# A nanobody against a VOC domain-containing protein

The target, a VOC domain-containing protein: MADYFTHFSCLLDVGTPENAARALDLYNRLSEAGASEEPPSEGFLLSIQPEHGGTQLWMHDDVTGDPERLIQFVKRCATEFGLSGRWGFQYANTCSKPRLDGFGGGAHVLDLATGETVDWIYTDGWLDQTLSDEGGPL

The starting nanobody: QVQLQESGGGLVQAGGSLRLSCVASGRTSSLYENVWFRQAPGKERKFVAAIMSSDPGYAESVKGRFTISRDNAKNTVHLQMNSLKPEDTAVYYCHSRSRSTGGSYWGKGTQVTVSS

A model of the two together, with the target as the first chain:
């Protein structure tokens, strides 16, 4: 039997230590509200990094993760704290066995002020286009 | 634990439109990475479009013509296909991963045929 995993590790700068504390509080409330869901996890772990004035959140998977929940959390922080600029992360999809559909991943970038995606690369799509005549010259 | 079922395929003339649906059932709350692929006869399966947290991504060959969307209340992902070309003829598959089961799930596919 094969198991499939998604991994990521990234930072979000929320601007102030007060915003970092608010973000952790939000994360804890979301974690409690989702405790009856299956699975009950938020799809990532969060901690405040002490470097750079305590304004950075470290967000990463635990064995596996949910990049959709990560993105949703970042969008919510951006709205609630009035963040601006671009934020992005990359993620890896893996499998316990060398299956043809077992590996991949992507990278995702948001405009924090609007919450809109600036761009998203999905490795399957990039490979298909780059290997194909349909995509043309890059 | 999870079943995906596509619908909405068929025969259409070039320039026409079709709307595909992929309905998920079973333990769907942990599904993520909702993707459409397609496979033309004699070719390998190719990426078409994906949606993550309401954010779509598209293969270059379908940008501006295809729109992916998701209805979380109905556990359904849609692919609206406009301005169809004969080159779009393929079996279309939906795919997702589950965080809770550690599984990778594929639908059985729905045929789209675009005639000139």
């Amino acid at each position: 039997m094969a198991d499939y995993f998604t991994h990521f590790s990234c930072l979000l700068d929320v601007g102030t230590p007060e915003n970092a504390a608010r973000a952790l509080d939000l994360y804890n409330r979301l974690s409690e509200a989702g405790a009856s869901e299956e699975p009950p996890s938020e799809g990532f772990l969060l901690s405040i990094q002490p470097e750079h004035g305590g304004t950075q959140l470290w967000m990463h998977d635990d064995v596996t993760g949910d990049p959709e929940r990560l993105i949703q959390f970042v969008k919510r922080c951006a709205t609630e704290f009035g963040l601006s600029g671009r934020w992005g992360f990359q993620y890896a999809n893996t499998c316990s066995k060398p299956r043809l559909d077992g590996f991949g991943g992507g990278a995702h970038v948001l405009d924090l002020a609007t919450g809109e995606t600036v761009d998203w690369i999905y490795t399957d799509g990039w490979l298909d286009q780059t290997l194909s005549d349909e995509g043309g010259p890059l | 634990q999870v079943q995906l079922q596509e619908s909405g395929g068929g025969l259409v003339q070039a320039g026409g439109s079709l709307r595909l649906s992929c309905v998920a059932s079973g333990r769907t709350s942990s599904l993520y990475e909702n993707v459409w692929f397609r496979q033309a006869p004699g070719k390998e399966r190719k990426f078409v479009a994906a949606i993550m947290s309401s954010d779509p991504g598209y293969a270059e060959s379908v940008k501006g013509r295809f729109t992916i969307s998701r209805d979380n209340a109905k556990n359904t992902v849609h692919l609206q296909m406009n301005s169809l070309k004969p080159e779009d003829t393929a079996v279309y598959y939906c795919h997702s991963r589950s965080r809770s089961t550690g599984g990778s799930y594929w639908g059985k596919g729905t045929q789209v045929t675009v005639s000139s």

The site is broad and rich in acidic residues. The binder's CDR1 lies by target Glu38, Pro39 and Pro67, while CDR2 meets a more hydrophobic patch around target Ile71, Tyr91 and Trp120. CDR3 reaches target Tyr4, Asp66 and Asp101, and the framework leans against the stretch from target Tyr122 to Asp128. Numbering is sequential along each chain, with no antibody scheme applied.

All structures and substitution effects here are computed, not measured. Each mutant is made from the working design, the best so far, and compared with it.

## Lysine in place of Tyr32

Binder Tyr32 hydrogen-bonds to target Thr6 and rests against Thr6 and Pro67. With lysine, predicted affinity is much lower, and the binder cannot be placed reliably. A flexible, charged chain is probably a poor substitute for a ring on this surface. Tyrosine stays.

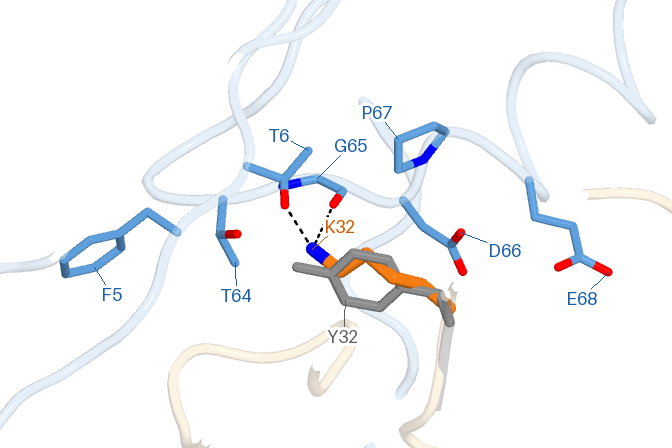
Lysine in place of Tyr32 near target Thr6 and Pro67, with the old side chain gray, the new one orange and target residues blue. These views use one predicted model apiece and draw its polar contacts as dashes; only those that persist from model to model count as bonds in the text.

## Tyrosine in place of Gly102

Binder Gly102, in CDR3, makes a main-chain hydrogen bond with target Tyr4. The predicted effect of tyrosine is positive, and it enters the working design. The bond survives, and the ring lies against target Asp3, Phe5, Val63 and Thr64. Covering this surface seems to outweigh contacts lost at binder Ser53.

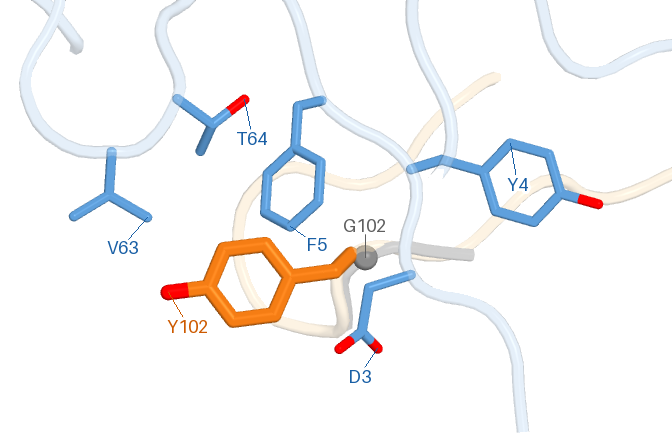
Tyrosine in place of Gly102, with target Asp3, Tyr4, Phe5, Val63 and Thr64.

## Arginine, glycine and glutamine in place of Glu33, Ser53 and Ser104

Binder Glu33 hydrogen-bonds to target Asn93 and touches Tyr122. Its backbone and that of binder Ser53 bond to target Glu68, while binder Ser104 meets target Tyr4. Together the substitutions lower predicted affinity sharply and are dropped. No dependable binding geometry emerges. The charge reversal is a natural suspect, but its share cannot be separated.

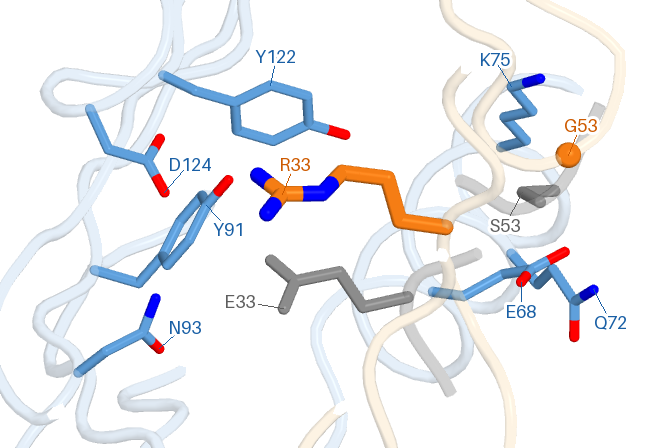
Arginine and glycine in place of Glu33 and Ser53, near target Glu68, Asn93 and Tyr122.

## Leucine in place of Gly57

Binder Gly57, in CDR2, only grazes target Trp120. Predicted affinity is higher with leucine, which is carried forward. Its side chain settles against target Trp120 and Tyr122, and binder Ser53 regains target Ile71 and Lys75. Burial of aromatic surface is the likely benefit.

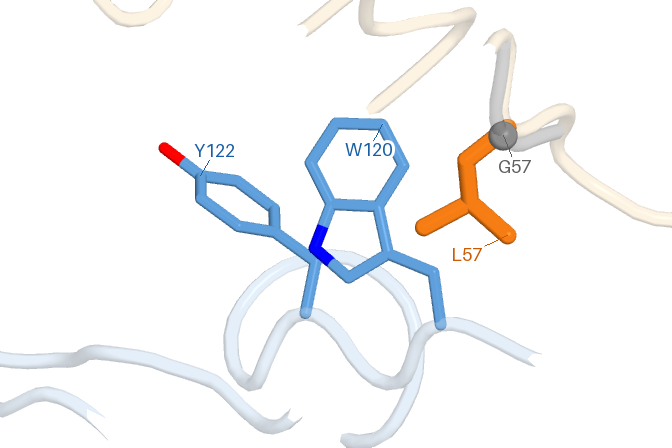
Leucine in place of Gly57, beside target Trp120 and Tyr122.

## Glutamine in place of Ser29

Binder Ser29 hydrogen-bonds to the backbone of target Glu38. Glutamine leaves predicted affinity essentially unchanged, so serine stays. The longer chain merely brushes target Glu37, Glu38 and Arg69, suggesting that the original bond contributes little.

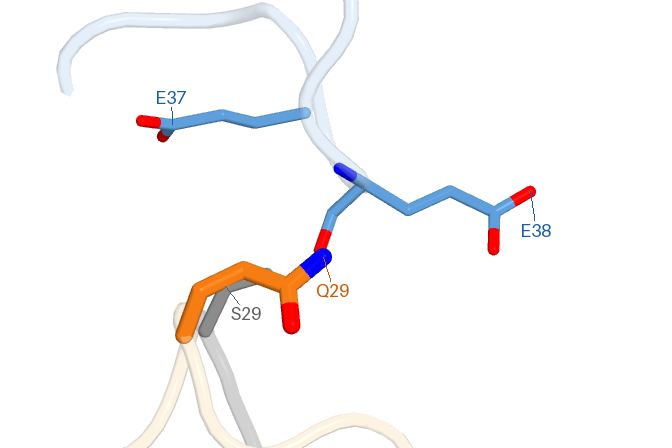
Glutamine in place of Ser29, near target Glu37 and Glu38.

## Threonine in place of Arg97

Binder Arg97 lies against target Tyr4 and Asn93 and hydrogen-bonds to the target backbone at Phe5 and Asp101. Threonine has a strongly negative predicted effect and is rejected. It holds no lasting contact, presumably being too short to reach the carbonyls that arginine engages.

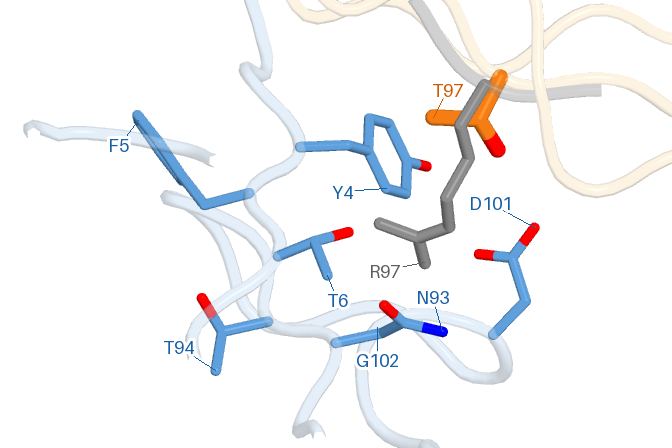
Threonine in place of Arg97, with target Tyr4, Phe5, Asn93 and Asp101.

## Histidine in place of Ser104

Binder Ser104 touches target Tyr4 and now hydrogen-bonds to target Asp101. Predicted affinity is lower with histidine, so serine remains. The imidazole contacts both residues, but the hydrogen bond moves to Tyr4, and binder Arg97 loses its contact with that tyrosine. The ring may be crowding a more valuable neighbour.

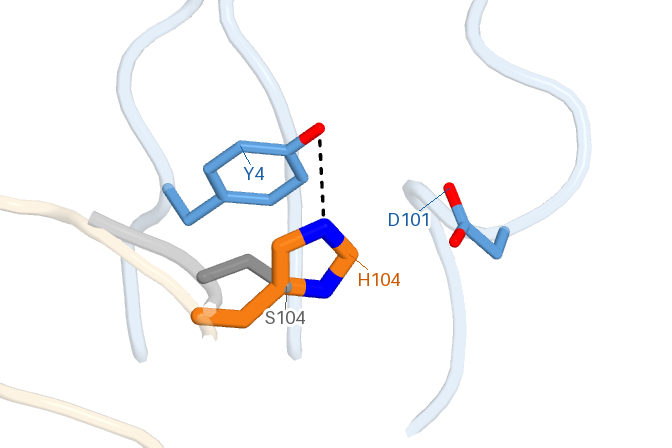
Histidine in place of Ser104, beside target Tyr4 and Asp101.

## Isoleucine in place of Arg97

This mutant again removes the binder arginine that bonds to target Phe5 and Asp101. The predicted effect is negative, and arginine is kept. Isoleucine just skims target Asn93 and, like threonine, cannot replace the backbone bonds, which probably explains both losses. The contacts do not clearly show why this one is milder.

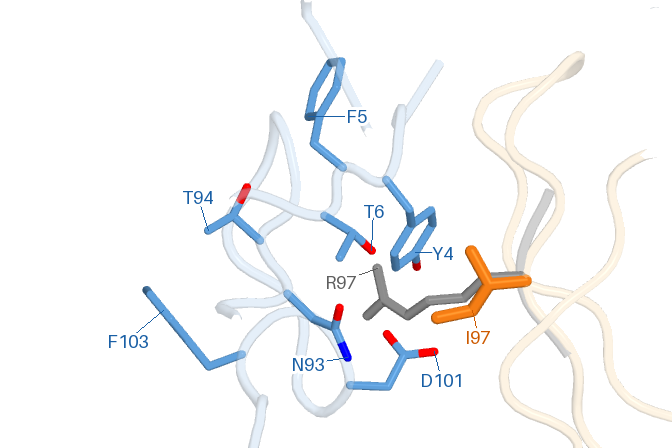
Isoleucine in place of Arg97, with target Phe5, Asn93 and Asp101.

## Leucine, phenylalanine and threonine in place of Ser100, Tyr102 and Ser104

In CDR3, Ser100 touches target Pro39, Tyr102 covers the patch around target Phe5, and Ser104 meets target Tyr4 and Asp101. Predicted affinity is far lower, and none of the three is adopted. The binder shifts, leaving leucine and threonine without stable partners and phenylalanine only glancing off target Tyr4. The loop seems to lose its seating, though no single substitution can be blamed.

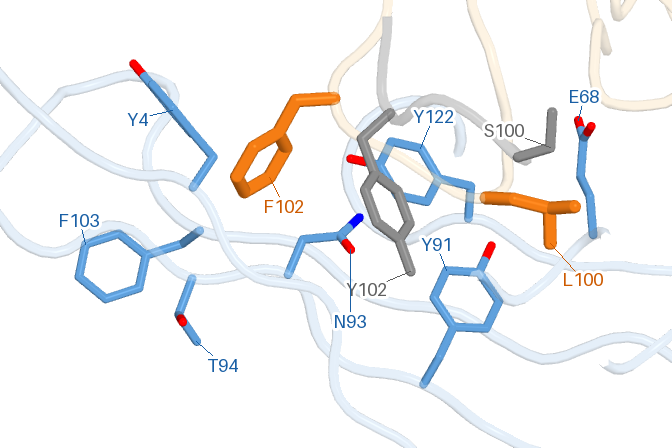
Phenylalanine and leucine in place of Tyr102 and Ser100, with target Tyr4, Tyr91 and Asn93 and the old binder overlaid on the new pose.

## Histidine in place of Tyr32, glycines in place of Ser53 and Asp55

Binder Tyr32 contacts target Thr6, Asp66 and Pro67, and binder Ser53 meets target Ile71 and Lys75. Binder Asp55 forms a salt bridge with that lysine and hydrogen-bonds to target His108 and Thr117. The combination gives higher predicted affinity and becomes the working design.

Histidine preserves the ring contacts without the bond to Thr6. The backbone of Gly53 bonds to target Glu68 and that of Gly55 to target Thr117 and Trp120, while binder Ser54 gains bonds to target Glu116 and Thr117. The glycines may let CDR2 settle more snugly, but the gain belongs to the three substitutions jointly.

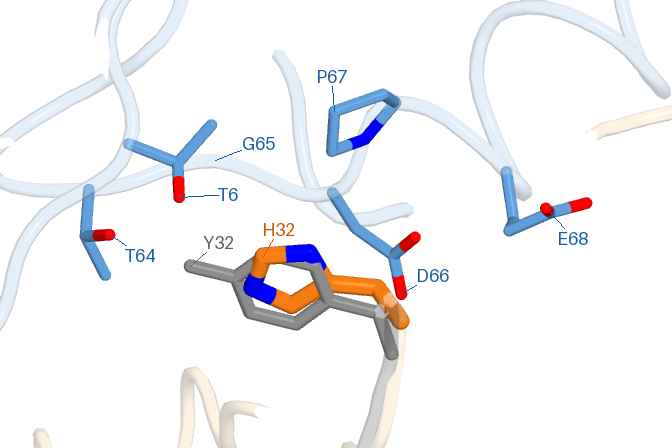
Histidine in place of Tyr32, near target Thr6, Asp66 and Pro67.

## Methionine in place of Gly103

Binder Gly103 has only a faint contact with target Tyr4. With methionine the predicted effect is strongly negative, so glycine stays. The side chain finds no consistent partner, and backbone bonds to target Thr117 and Gln129 disappear elsewhere. Perhaps CDR3 needs glycine's small size or conformational freedom here.

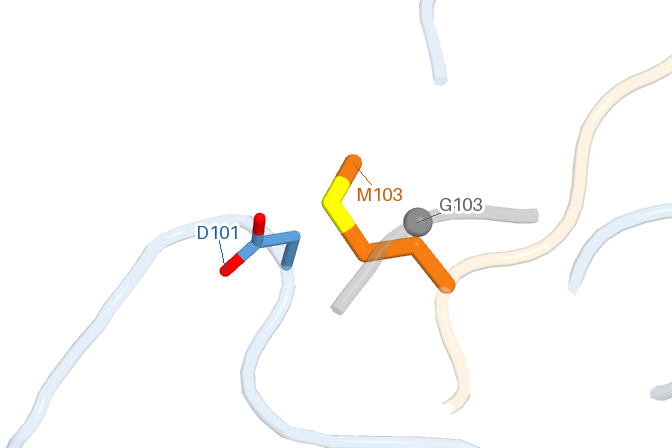
Methionine in place of Gly103, with target Asp101 and the old binder overlaid on the new pose.

## Lysine in place of Arg27

Binder Arg27 forms a salt bridge with target Glu38. The predicted effect of lysine is neutral, and arginine is retained. Lysine makes no persistent contact, so this bridge appears dispensable.

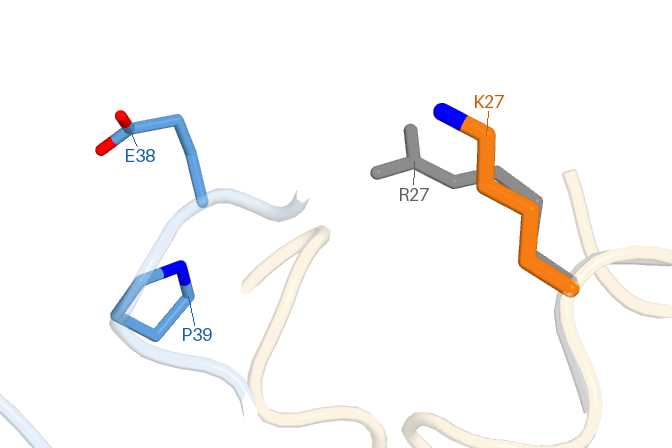
Lysine in place of Arg27, near target Glu38 and Pro39.

## Methionine in place of Tyr102

Binder Tyr102 spans target Asp3, Phe5, Val63 and Thr64. Predicted affinity hardly moves with methionine, and tyrosine stays. Methionine keeps the contacts with Asp3 and Phe5 and the main-chain bond to target Tyr4, suggesting that these matter more than aromaticity.

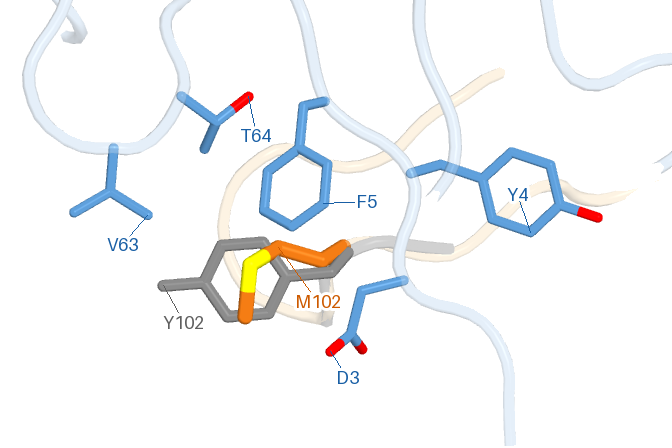
Methionine in place of Tyr102, with target Asp3, Tyr4, Phe5, Val63 and Thr64.

## Isoleucine in place of Ser54

Binder Ser54 hydrogen-bonds to target Glu116 and Thr117. Isoleucine makes predicted affinity much lower and is discarded. It rests against target Lys75 and Thr117, but the serine's bonds vanish, as does the bond from binder Gly55 to Thr117. Nonpolar contact apparently cannot repay the loss of this network.

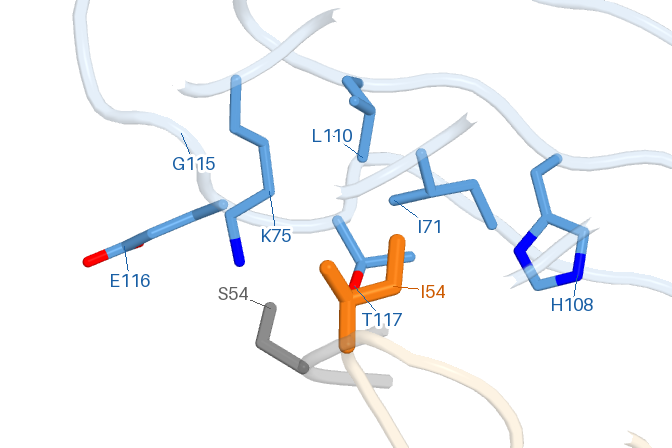
Isoleucine in place of Ser54, near target Lys75, Glu116 and Thr117.

## Glutamate, glycine and serine in place of Leu57, Ser100 and Gly103

Binder Leu57 lies across target Trp120, Ile121 and Tyr122. In CDR3, Ser100 meets target Pro39 and Gly103 grazes target Tyr4. A large negative predicted effect leaves the working design as it is. The complex is too uncertain for contacts to be read. A carboxylate on the hydrophobic patch is plausibly costly, though either CDR3 substitution could contribute.

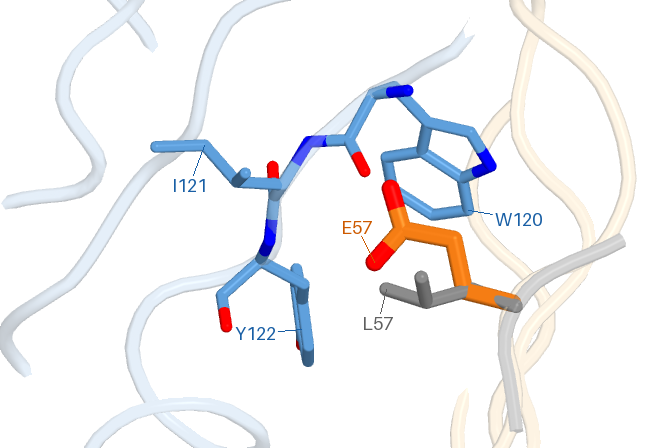
Glutamate in place of Leu57, with target Trp120, Ile121 and Tyr122 and the mutant overlaid on the earlier pose.

## Leucine in place of Met52, methionines in place of Gly53 and Leu57

Binder Met52 sits among target Pro67, Ile71, Tyr91, His108 and Trp120. In the same loop, Gly53 bonds to target Glu68 and Leu57 covers target Trp120 to Tyr122. Predicted affinity is far lower for this mutant, which is set aside.

Binder Met53 adds contacts along the target helix, but Leu52 loses target Pro67 and Tyr91, Met57 retains only target Trp120, and binder Ser54 sheds hydrogen bonds. The fit of CDR2 seems disturbed, with individual contributions unresolved.

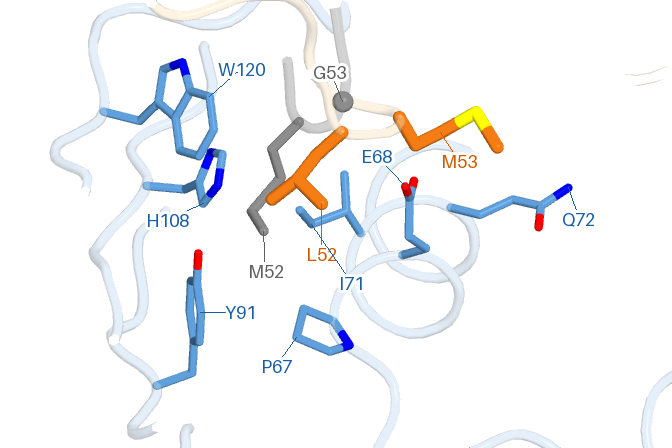
Leucine and methionine in place of Met52 and Gly53, near target Glu68, Ile71, Gln72 and Trp120.

## Tryptophan in place of Met52

Here binder Met52 alone is replaced, in its pocket between target Pro67 and Trp120. The predicted effect is strongly negative, and methionine stays. Tryptophan reaches the same residues plus target Glu68, but binder Ser54 and Gly55 lose bonds in the network with target Glu116 and Thr117. Its bulk probably displaces the neighbouring turn.

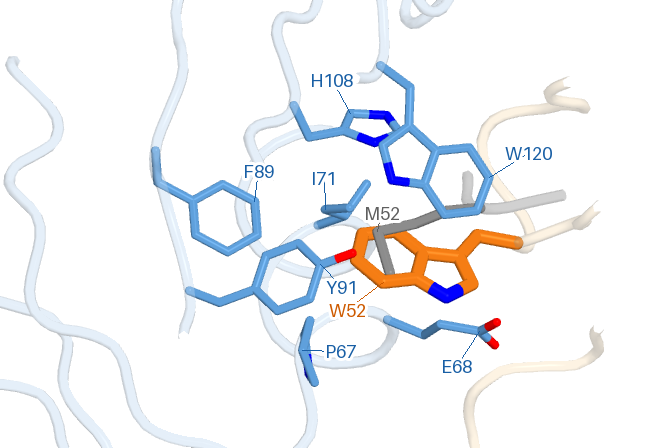
Tryptophan in place of Met52, among target Pro67, Ile71, Tyr91, His108 and Trp120.

## The final design and what the target wants

The best design carries His32, Gly53, Gly55, Leu57 and Tyr102. Its predicted affinity is much higher than that of the starting nanobody, and its interface is modelled with confidence.

Its sequence: QVQLQESGGGLVQAGGSLRLSCVASGRTSSLHENVWFRQAPGKERKFVAAIMGSGPLYAESVKGRFTISRDNAKNTVHLQMNSLKPEDTAVYYCHSRSRSTYGSYWGKGTQVTVSS

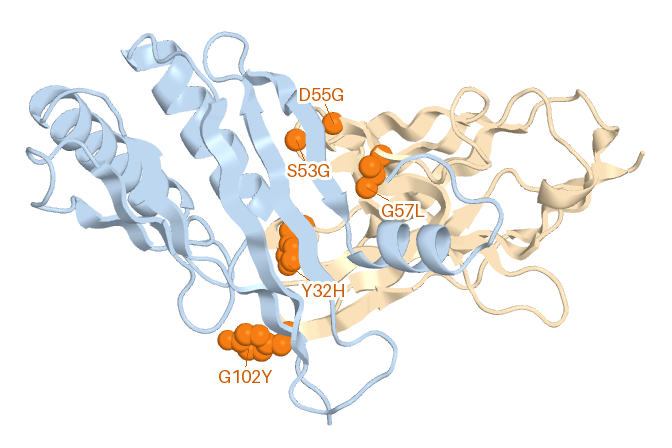
The final complex, with the target pale blue, the binder pale orange and side chains that differ from the start as orange spheres.

The predictions favor hydrophobic cover at two binder positions: leucine at 57, over target Trp120 and Tyr122, and tyrosine or methionine at 102, against target Asp3 and Phe5. They also favor two polar anchors, Arg97 reaching the target backbone and Ser54 bonding to target Glu116 and Thr117. Methionine is the preferred fit among the residues tried at binder position 52. Glycines at 53 and 55 with histidine at 32 are supported as a set, while positions 27 and 29 appear tolerant.

For predicted affinity, the things to avoid in the binder are shortening Arg97, exchanging the ring at 32 for lysine, and adding bulk at 52, 54, 103 or 104. New charges at 33 and 57 are suspect, though tested only in combinations. Larger side chains seem to help where they cover open target surface and leave the anchoring hydrogen bonds intact.